Designing an antibody Fv against a heavy metal transporter

A histidine lies between two cysteines, near the start of a helix, in the target: a heavy metal transporter from Actinomycetes, or possibly one domain of it. Every structure and binding outcome here comes from prediction, and none from measurement.

Target sequence: MSTQTFHATGLTCGHCASAVQEELTALDGVEGAEVTVVKDGASTIVVTTVRDLGQDEVSAALDEAGGYELVTPLGA

Starting Fv: VH: EVKLVESGEGLVKPGGSLKLSCAASGFTFDKYLMSWVRQTPEKRLDWVAYITRRGEYAYYADTVKGRFTISRDNARNTLYLQMSSLKSEDTAMYYCTRILHIGKETKLDVWGTGTTVTVSS VL: DIVMTQSQKFMSTSVGDRVSVTCKASQNVGSVVAWYQQKSGQSPKVVIYSASNRFSGVPDRFTGSGSGTDFTLTISNVQSEDLAEYFCHQELTTTDTFGGGTKLEIK

Here is the predicted structure of the unmutated complex.
């Protein structure tokens, strides 16, 4: 059991954060997600997982939740 | 044709319990977060609770936390509000609402007709 | 909790006039504000979202403005059917809050 941290843009509200939590916990191996909304910036997402999550599956979950975009470390 | 219809109205004594139901039709129920909002006799709108699409997360107003439970049955297209330890200040018209994503934000785009809860000795 | 304050409880206006309903948030909510209209005997309906976007089917005489803490719903060319109570609402956090409402009367 470990944690991974992701950053996403477009989250502006509590309902949005809750939708993201639910879509991430639907991914195989994810036991929980904590979302900290940062308006006008990159929100922080901390997932508790038994495996490393790939960017594509996290990006798809964010899109399903509400069209939110994953921030990539290499200059997005 | 999108409709939300609440039921379960009642007159209960303080400390009593009541369960509200909300029947949804005309849309794919499990694609939407859902909420309960109440309107007091003074016409103030108070948000009560919301629940995620599959029901894995739920959030409550501080005034009802520990006394109310929001739940949903997606197979029956029904939202519930189990109320216990009722107080006189819980007297209100209770609305079921749909939370719609527009762009990256949400709003309460569909409201039901409301059902009345009265808590009185 | 974020407190949404509508300092005007009642407002009177005439058909054809321009009226503005104000709402102040206790902290910065960006543009995560909606306006709801409730006519007598009816459920609320959303008219403005994201502070300034009209919801589908809302006449263009309704406009929303503001960001941060100060928000305004403006109704131009007021019509008799605009008689209603208007509520602002924020959803920035997992705790939603509504303003206390402003009742618009047409004289």
């Amino acid at each position: 059991m470990s944690t991974q941290t992701f950053h996403a843009t477009g989250l502006t509200c509590g309902h949005c954060a809750s939708a993201v939590q639910e879509e991430l916990t639907a991914l195989d191996g994810v036991e929980g997600a904590e979302v900290t909304v940062v308006k006008d910036g990159a929100s922080t997402i901390v997932v508790t997982t038994v495996r490393d999550l790939g960017q594509d599956e996290v990006s798809a979950a964010l899109d399903e939740a509400g069209g939110y975009e994953l921030v990539t470390p290499l200059g997005a | 044709e999108v409709k939300l219809v609440e039921s379960g109205e009642g007159l209960v004594k303080p400390g009593g319990s009541l369960k509200l139901s909300c029947a949804a039709s005309g849309f794919t129920f499990d694609k939407y977060l859902m909420s309960w909002v109440r309107q007091t006799p003074e016409k103030r709108l108070d948000w009560v609770a919301y629940i995620t699409r599959r029901g894995e997360y739920a959030y409550y107003a501080d005034t009802v936390k520990g006394r109310f439970t929001i739940s949903r049955d997606n197979a029956r297209n029904t939202l519930y509000l189990q109320m216990s330890s009722l107080k006189s200040e819980d007297t209100a018209m209770y609305y079921c609402t749909r939370i719609l994503h527009i762009g990256k934000e949400t709003k309460l785009d569909v409201w039901g007709t409301g059902t009345t809860v009265t808590v009185s000795s | 909790d974020i407190v949404m304050t509508q300092s005007q409880k009642f407002m009177s206006t005439s058909v054809g006039d321009r009226v503005s309903v104000t709402c102040k948030a206790s902290q910065n909510v960006g543009s995560v504000v909606a306006w709801y209209q409730q006519k007598s005997g009816q459920s609320p309906k959303v008219v403005i979202y994201s502070a300034s976007n009209r919801f589908s089917g809302v006449p263009d005489r309704f406009t929303g403005s503001g960001s941060g803490t100060d928000f305004t719903l403006t109704i131009s060319n007021v019509q008799s059917e605009d008689l209603a109570e208007y509520f602002c609402h924020q959803e920035l956090t997992t705790t939603d809050t509504f303003g206390g409402g402003t009742k618009l009367e047409i004289k």

Numbering runs sequentially along each chain. Binder residues are marked VH or VL, and unmarked residues belong to the target. The histidine is His15, and it initially meets both antibody chains, while CDR-H2 lies further along the helix around Glu22. Each step edits the reference, meaning the best design so far, and is compared with it.

Problem: What does VH R53K + VL L92Y do to the starting design?

Solution: Predicted binding is weaker. In CDR-H2, VH Lys53 keeps the backbone hydrogen bond to Glu22 but bonds to the backbone of Glu64 instead of Ala65. In CDR-L3, VL Tyr92 preserves the main-chain bond to Gly14, and its ring adds no contact. VH Lys31 even gains a salt bridge with Glu64, so the contacts leave the decline unexplained.

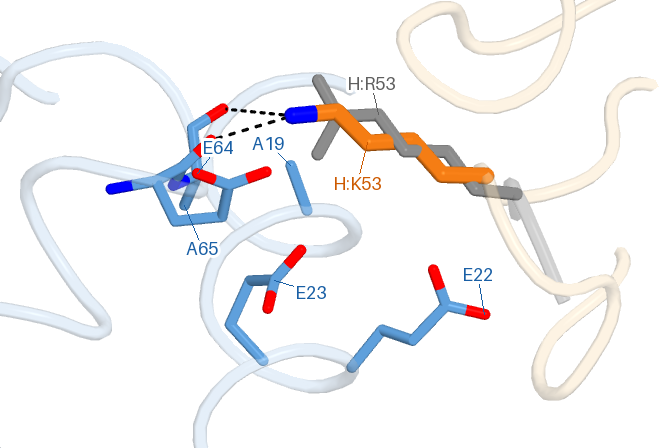
VH R53K near Glu22, Glu64 and Ala65, with the old side chain gray, the new one orange and target residues blue. These views use one predicted model apiece and draw its polar contacts as dashes; the discussion ignores those that don't recur across predictions.

Problem: How does VL E91P + D96E fare in CDR-L3?

Solution: The modelled interface is about as good as before, and the reference stays. VL Pro91 keeps the backbone bond to Gly14 but gives up the glutamate's hydrogen bond and packing with His15. The longer VL Glu96 still bonds to His15 and now rests against it, as does VH His101, which may compensate.

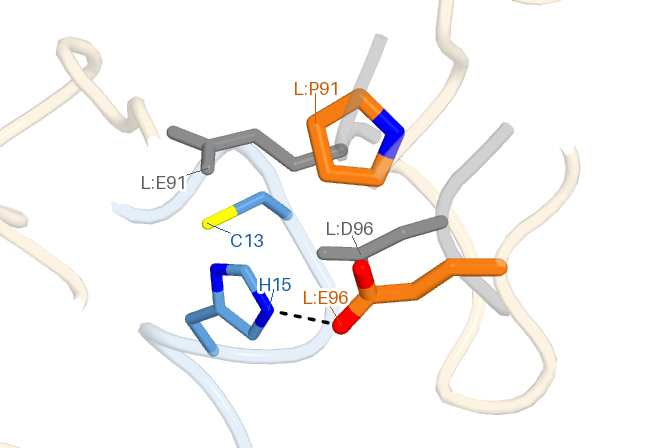
VL E91P + D96E beside Cys13 and His15.

Problem: What follows from VH Y59H + I99N?

Solution: The prediction is essentially level, so neither edit is kept. In CDR-H2, VH His59 hydrogen-bonds to Ser18, whereas the tyrosine reached Gln21. In CDR-H3, VH Asn99 replaces nonpolar contact with His15 by a hydrogen bond. A histidine ring can take either kind of partner, so these may be even trades.

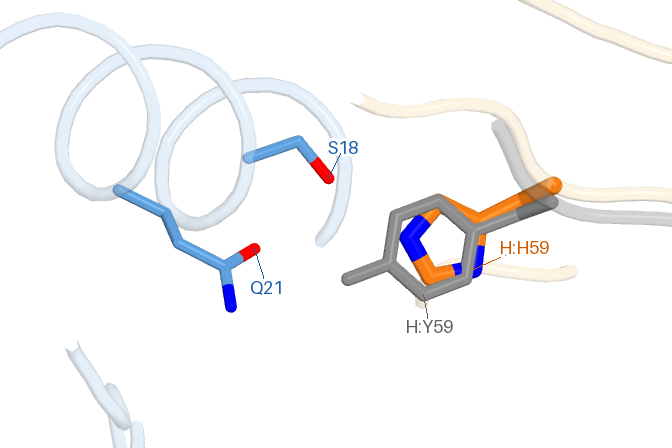
VH Y59H with Ser18 and Gln21.

Problem: What happens with VH Y57D + VL L92E?

Solution: The design comes out far behind, and the prediction cannot place it reliably on the target. VH Tyr57 had covered Gln21, Glu22 and Thr25, and VL Leu92 had bonded to Gly14 through its backbone. An aspartate would remove that aromatic cover and put negative charge near Glu22, a plausible cause, though the VL edit may contribute.

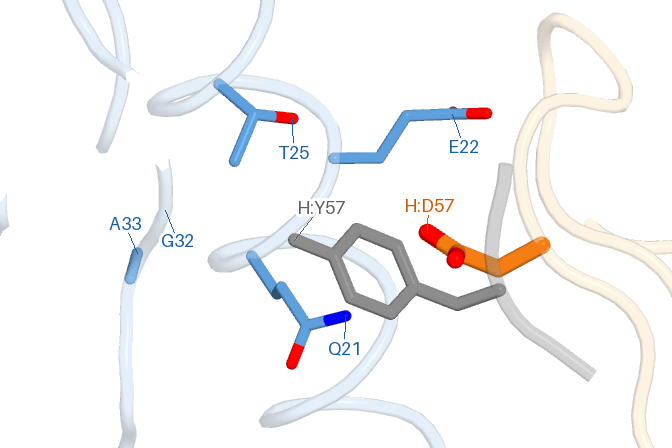
VH Y57D near Gln21, Glu22 and Thr25.

Problem: What is the effect of VL L92Y + D96A?

Solution: The modelled interface deteriorates. VL Tyr92 again holds the backbone bond to Gly14, but VL Ala96 has no carboxylate to hydrogen-bond with His15. VL Asn28 also loses its bond to Lys39. Losing a histidine partner may matter, but L92Y was in an earlier setback too.

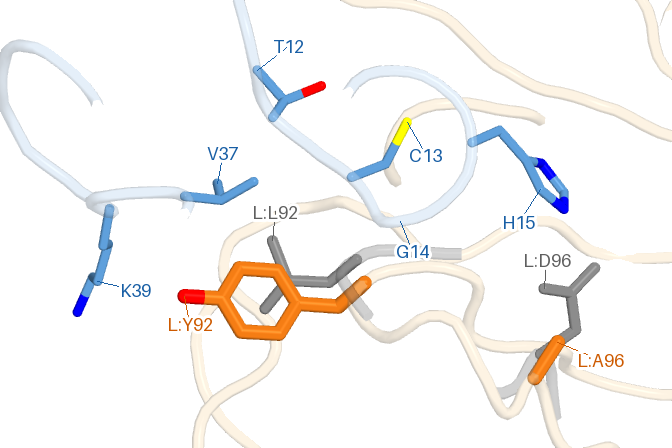
VL L92Y + D96A around Gly14, His15 and Lys39.

Problem: Where does VH I99T + VL D96E land?

Solution: It is inferior by the score. The smaller VH Thr99 still touches His15, and VL Glu96 still bonds to it. However, VL Glu91 no longer lies against that ring, and the VL Asn28 bond to Lys39 is absent. D96E was part of a neutral pair earlier, so a looser fit around His15 with this combination is one possible reading.

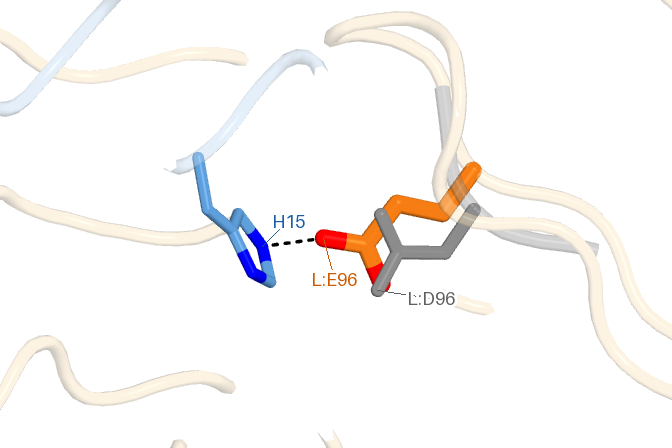
VL D96E next to His15.

Problem: How does VH Y50D + E105Q compare?

Solution: The pair is predicted to destabilize the complex. In CDR-H2, VH Tyr50 had lain against His15 and Ser18 while hydrogen-bonding to Ser18 and the Gly14 backbone. The short VH Asp50 offers only a bond to His15. VH position 105, in CDR-H3, merely grazes the target with either residue, so the lost tyrosine is the likelier cause.

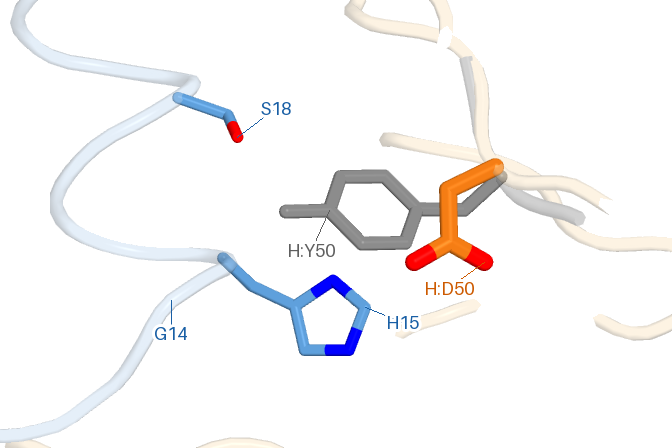
VH Y50D with Gly14, His15 and Ser18.

Problem: What comes of VH Y50Q + VL G30R?

Solution: Predicted binding is much weaker, and no dependable arrangement of the complex emerges. Glutamine can form hydrogen bonds but lacks the flat ring that VH Tyr50 set against His15 and Ser18. In CDR-L1, VL Gly30 had only brushed Lys39, and an arginine there brings bulk and like charge. Either edit could be responsible.

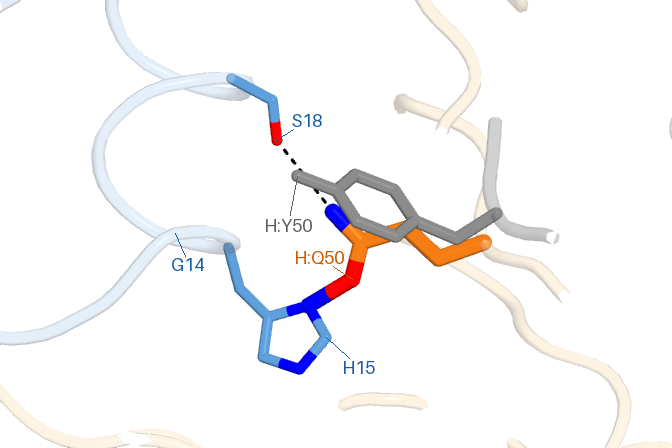
VH Y50Q near Gly14, His15 and Ser18.

Problem: What does VH K104E + VL T93S change?

Solution: This design falls behind in the prediction. In CDR-H3, VH Lys104 had rested on Gly10 and Tyr68, with a backbone bond to Tyr68. VH Glu104 stays by Gly10 but shifts its packing and backbone bond to Thr12. The nearby Glu69 may make an acid less welcome. VL position 93 hardly reaches Gly14, before or after.

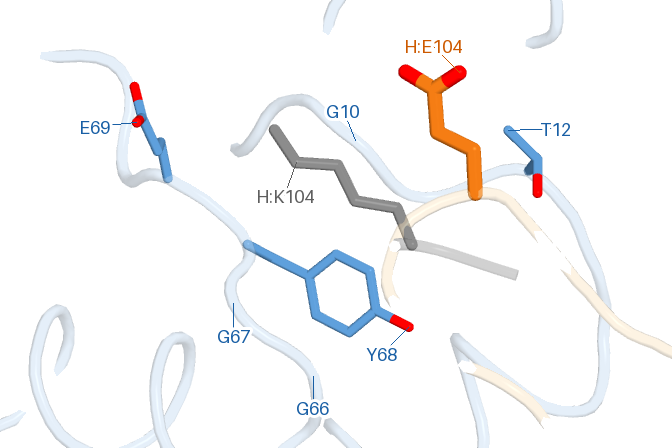
VH K104E among Gly10, Thr12, Tyr68 and Glu69.

Problem: How does VH K31R + Y57F turn out?

Solution: The modelled interface improves, and this design becomes the reference. VH Phe57 covers Gln21, Glu22 and Thr25 just as the tyrosine did, suggesting that the ring matters and the hydroxyl is dispensable. Neither lysine nor arginine at VH position 31, in CDR-H1, holds a lasting contact. The contacts do not reveal the source of the gain.

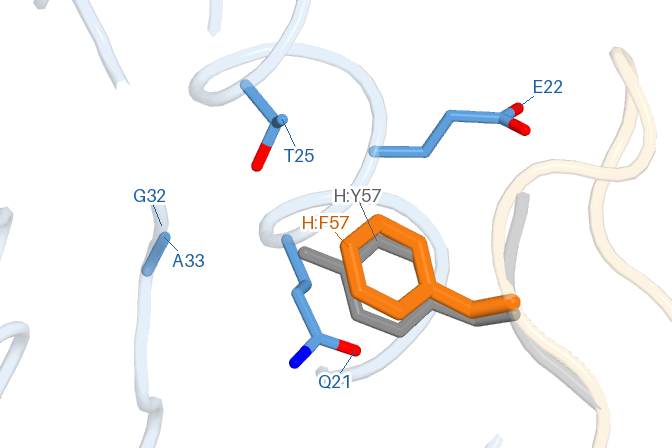
VH Y57F against Gln21, Glu22 and Thr25.

Problem: What does VH F57N + VL N28H do to the new reference?

Solution: It is greatly inferior by the score. VH Asn57 only skims Gln21 and Glu22, and leaves Thr25 altogether. VL Asn28 was by now only faintly in touch with Lys39, so the failure of VL His28 to engage probably costs less. As with Y57D, a small polar residue seems a poor substitute for the ring.

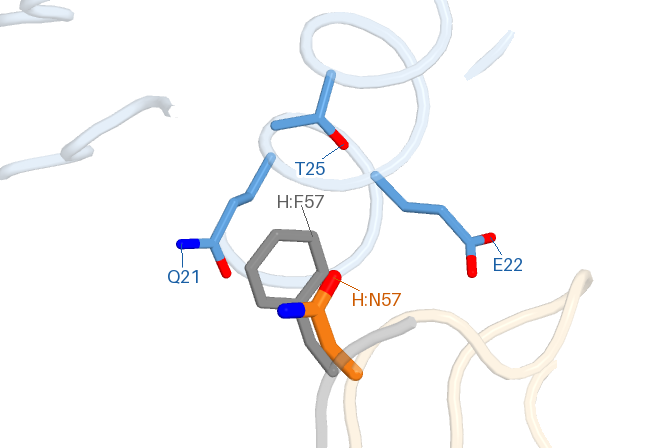
VH F57N beside Gln21, Glu22 and Thr25.

Problem: What is the result of VH Y50F + R53S?

Solution: The modelled interface deteriorates sharply. VH Phe50 still lies against His15 and Ser18, but without a hydroxyl it cannot bond to Ser18 or Gly14. VH Ser53 keeps the backbone bond to Glu22 while losing the arginine's bond to Ala65 and the salt bridge it makes with Glu23 in this reference. Both edits strip away polar contacts, and their costs cannot be separated.

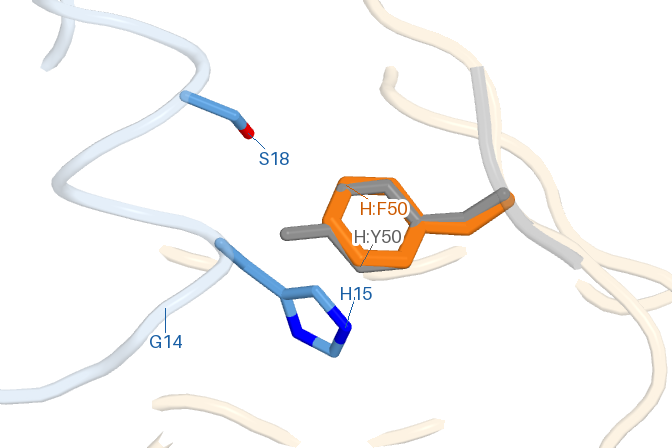
VH Y50F with Gly14, His15 and Ser18.

Problem: How does VH E56Y + VL D96L perform?

Solution: Predicted binding is weaker. In CDR-H2, VH Tyr56 removes a negative charge from beside Glu22, keeps the backbone bond and packing there, and extends to Ala26. VL Leu96 touches His15 but cannot hydrogen-bond to it. That loss, also seen with D96A, may outweigh any relief of repulsion, or the tyrosine may itself fit poorly.

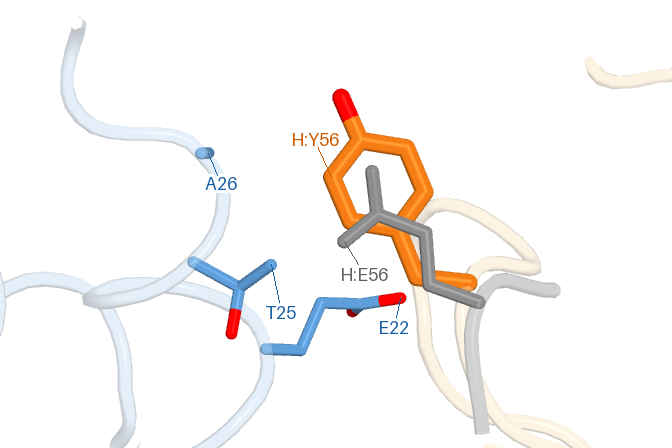
VH E56Y near Glu22, Thr25 and Ala26.

Problem: What happens under VH Y50F + G55L?

Solution: The complex is predicted to be strongly destabilized. VH Phe50 again lacks the bonds to Gly14 and Ser18. VH Leu55 keeps its backbone bond to Glu22 and adds contact with Glu22 and Thr25. Yet VH Arg53 loses its bond to Ala65, and VH Arg54 loosens its hold on Glu22, hinting that a side chain in place of glycine disturbs the CDR-H2 turn.

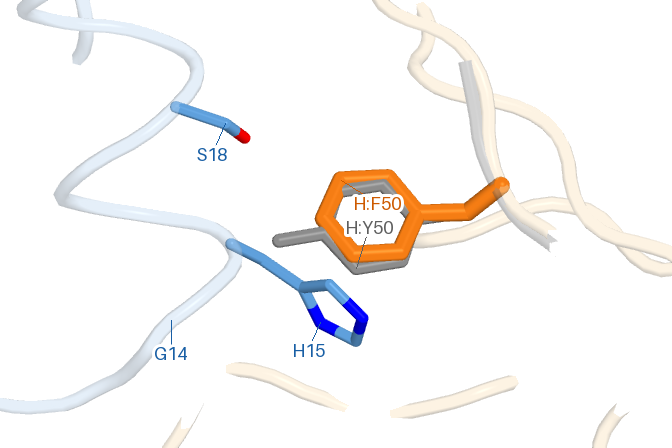
VH Y50F facing Gly14, His15 and Ser18.

Problem: Where does VH R53Y + R54N leave the design?

Solution: It comes out far behind in the prediction. Both positions retain their backbone bonds to Glu22, and VH Tyr53 settles against Ala19 and Ala65. But both arginines had formed salt bridges with Glu23, which neutral side chains cannot do. The added packing apparently fails to replace positive charge at this acidic patch.

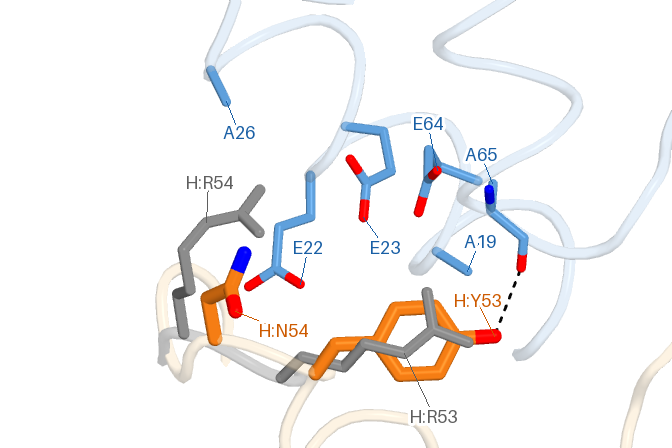
VH R53Y + R54N around Ala19, Glu22, Glu23 and Ala65.

Problem: What is the outcome of VH T52V + G55D?

Solution: Predicted binding is far weaker. VH Val52 matches threonine in shape and still touches Ser18 and Glu22, but has no hydroxyl to bond with Glu22. VH Asp55 loses the glycine's backbone bond to Glu22, and VH Glu56 lets go of that residue too. The loop's cradle for the carboxylate seems to open, perhaps helped by the added negative charge.

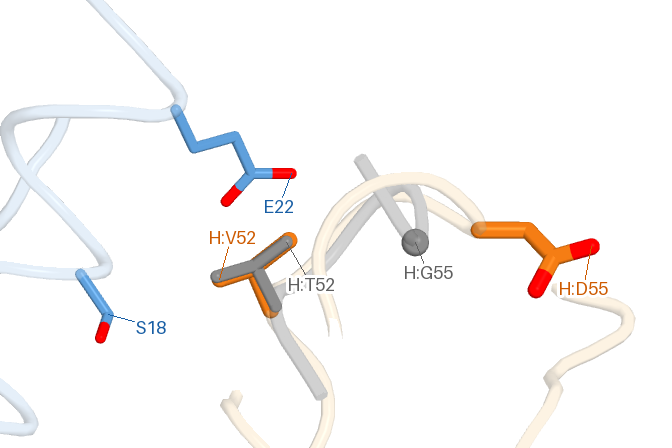
VH T52V + G55D with Ser18 and Glu22.

Problem: How does VH E56L + E105T fare?

Solution: The design is superior by the score and becomes the reference. VH Leu56 preserves the backbone bond and packing with Glu22 without the like charge. VH Thr105 hydrogen-bonds to Thr12, which the glutamate only leaned on. VH Arg54 trades its bond to the Glu22 backbone for contact with Ala26. Reduced repulsion and the new bond could both contribute.

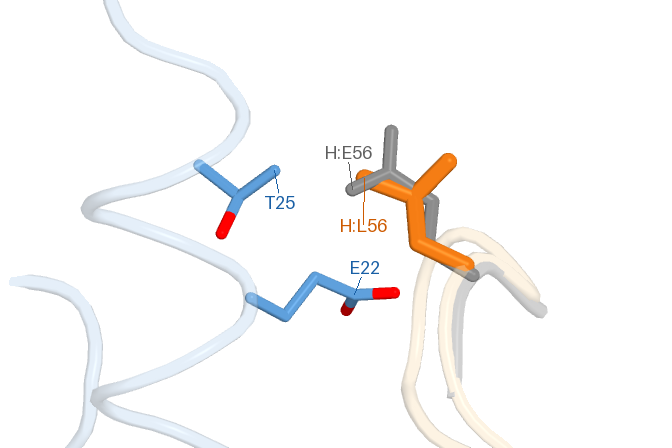
VH E56L beside Glu22 and Thr25.

This last design is the best overall, carrying VH K31R + E56L + Y57F + E105T. Its predicted binding is much stronger than that of the starting Fv, although the modelled interface is only moderately confident.

Final Fv: VH: EVKLVESGEGLVKPGGSLKLSCAASGFTFDRYLMSWVRQTPEKRLDWVAYITRRGLFAYYADTVKGRFTISRDNARNTLYLQMSSLKSEDTAMYYCTRILHIGKTTKLDVWGTGTTVTVSS VL: DIVMTQSQKFMSTSVGDRVSVTCKASQNVGSVVAWYQQKSGQSPKVVIYSASNRFSGVPDRFTGSGSGTDFTLTISNVQSEDLAEYFCHQELTTTDTFGGGTKLEIK

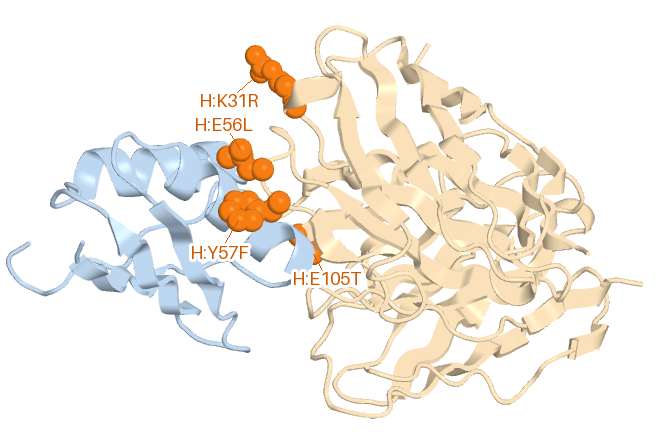
The final complex, with the target pale blue, the binder pale orange and side chains that differ from the start as orange spheres.

What does this target want from a binder? Around Gly14, His15 and Ser18, the predictions favor tyrosine at VH 50, supplying both ring and hydroxyl, and an acid at VL 96 to hydrogen-bond with the histidine. VH Leu33, VH Ile99, VH Thr106 and VL Glu91 complete that pocket, while the CDR-L3 backbone holds Gly14.

Around Glu22 and Glu23, they favor a CDR-H2 turn with threonine at VH 52, arginines at VH 53 and 54, glycine at VH 55, an uncharged leucine at VH 56 and an aromatic ring at VH 57. In CDR-H3, they favor keeping VH Lys104 by Tyr68 and placing a threonine at VH 105 to bond with Thr12.

The predictions argue against new acids near Glu22, small polar residues at VH 57, loss of the arginines and any of the tested replacements for VH Tyr50. Since the edits came in pairs, each single-position preference remains an inference.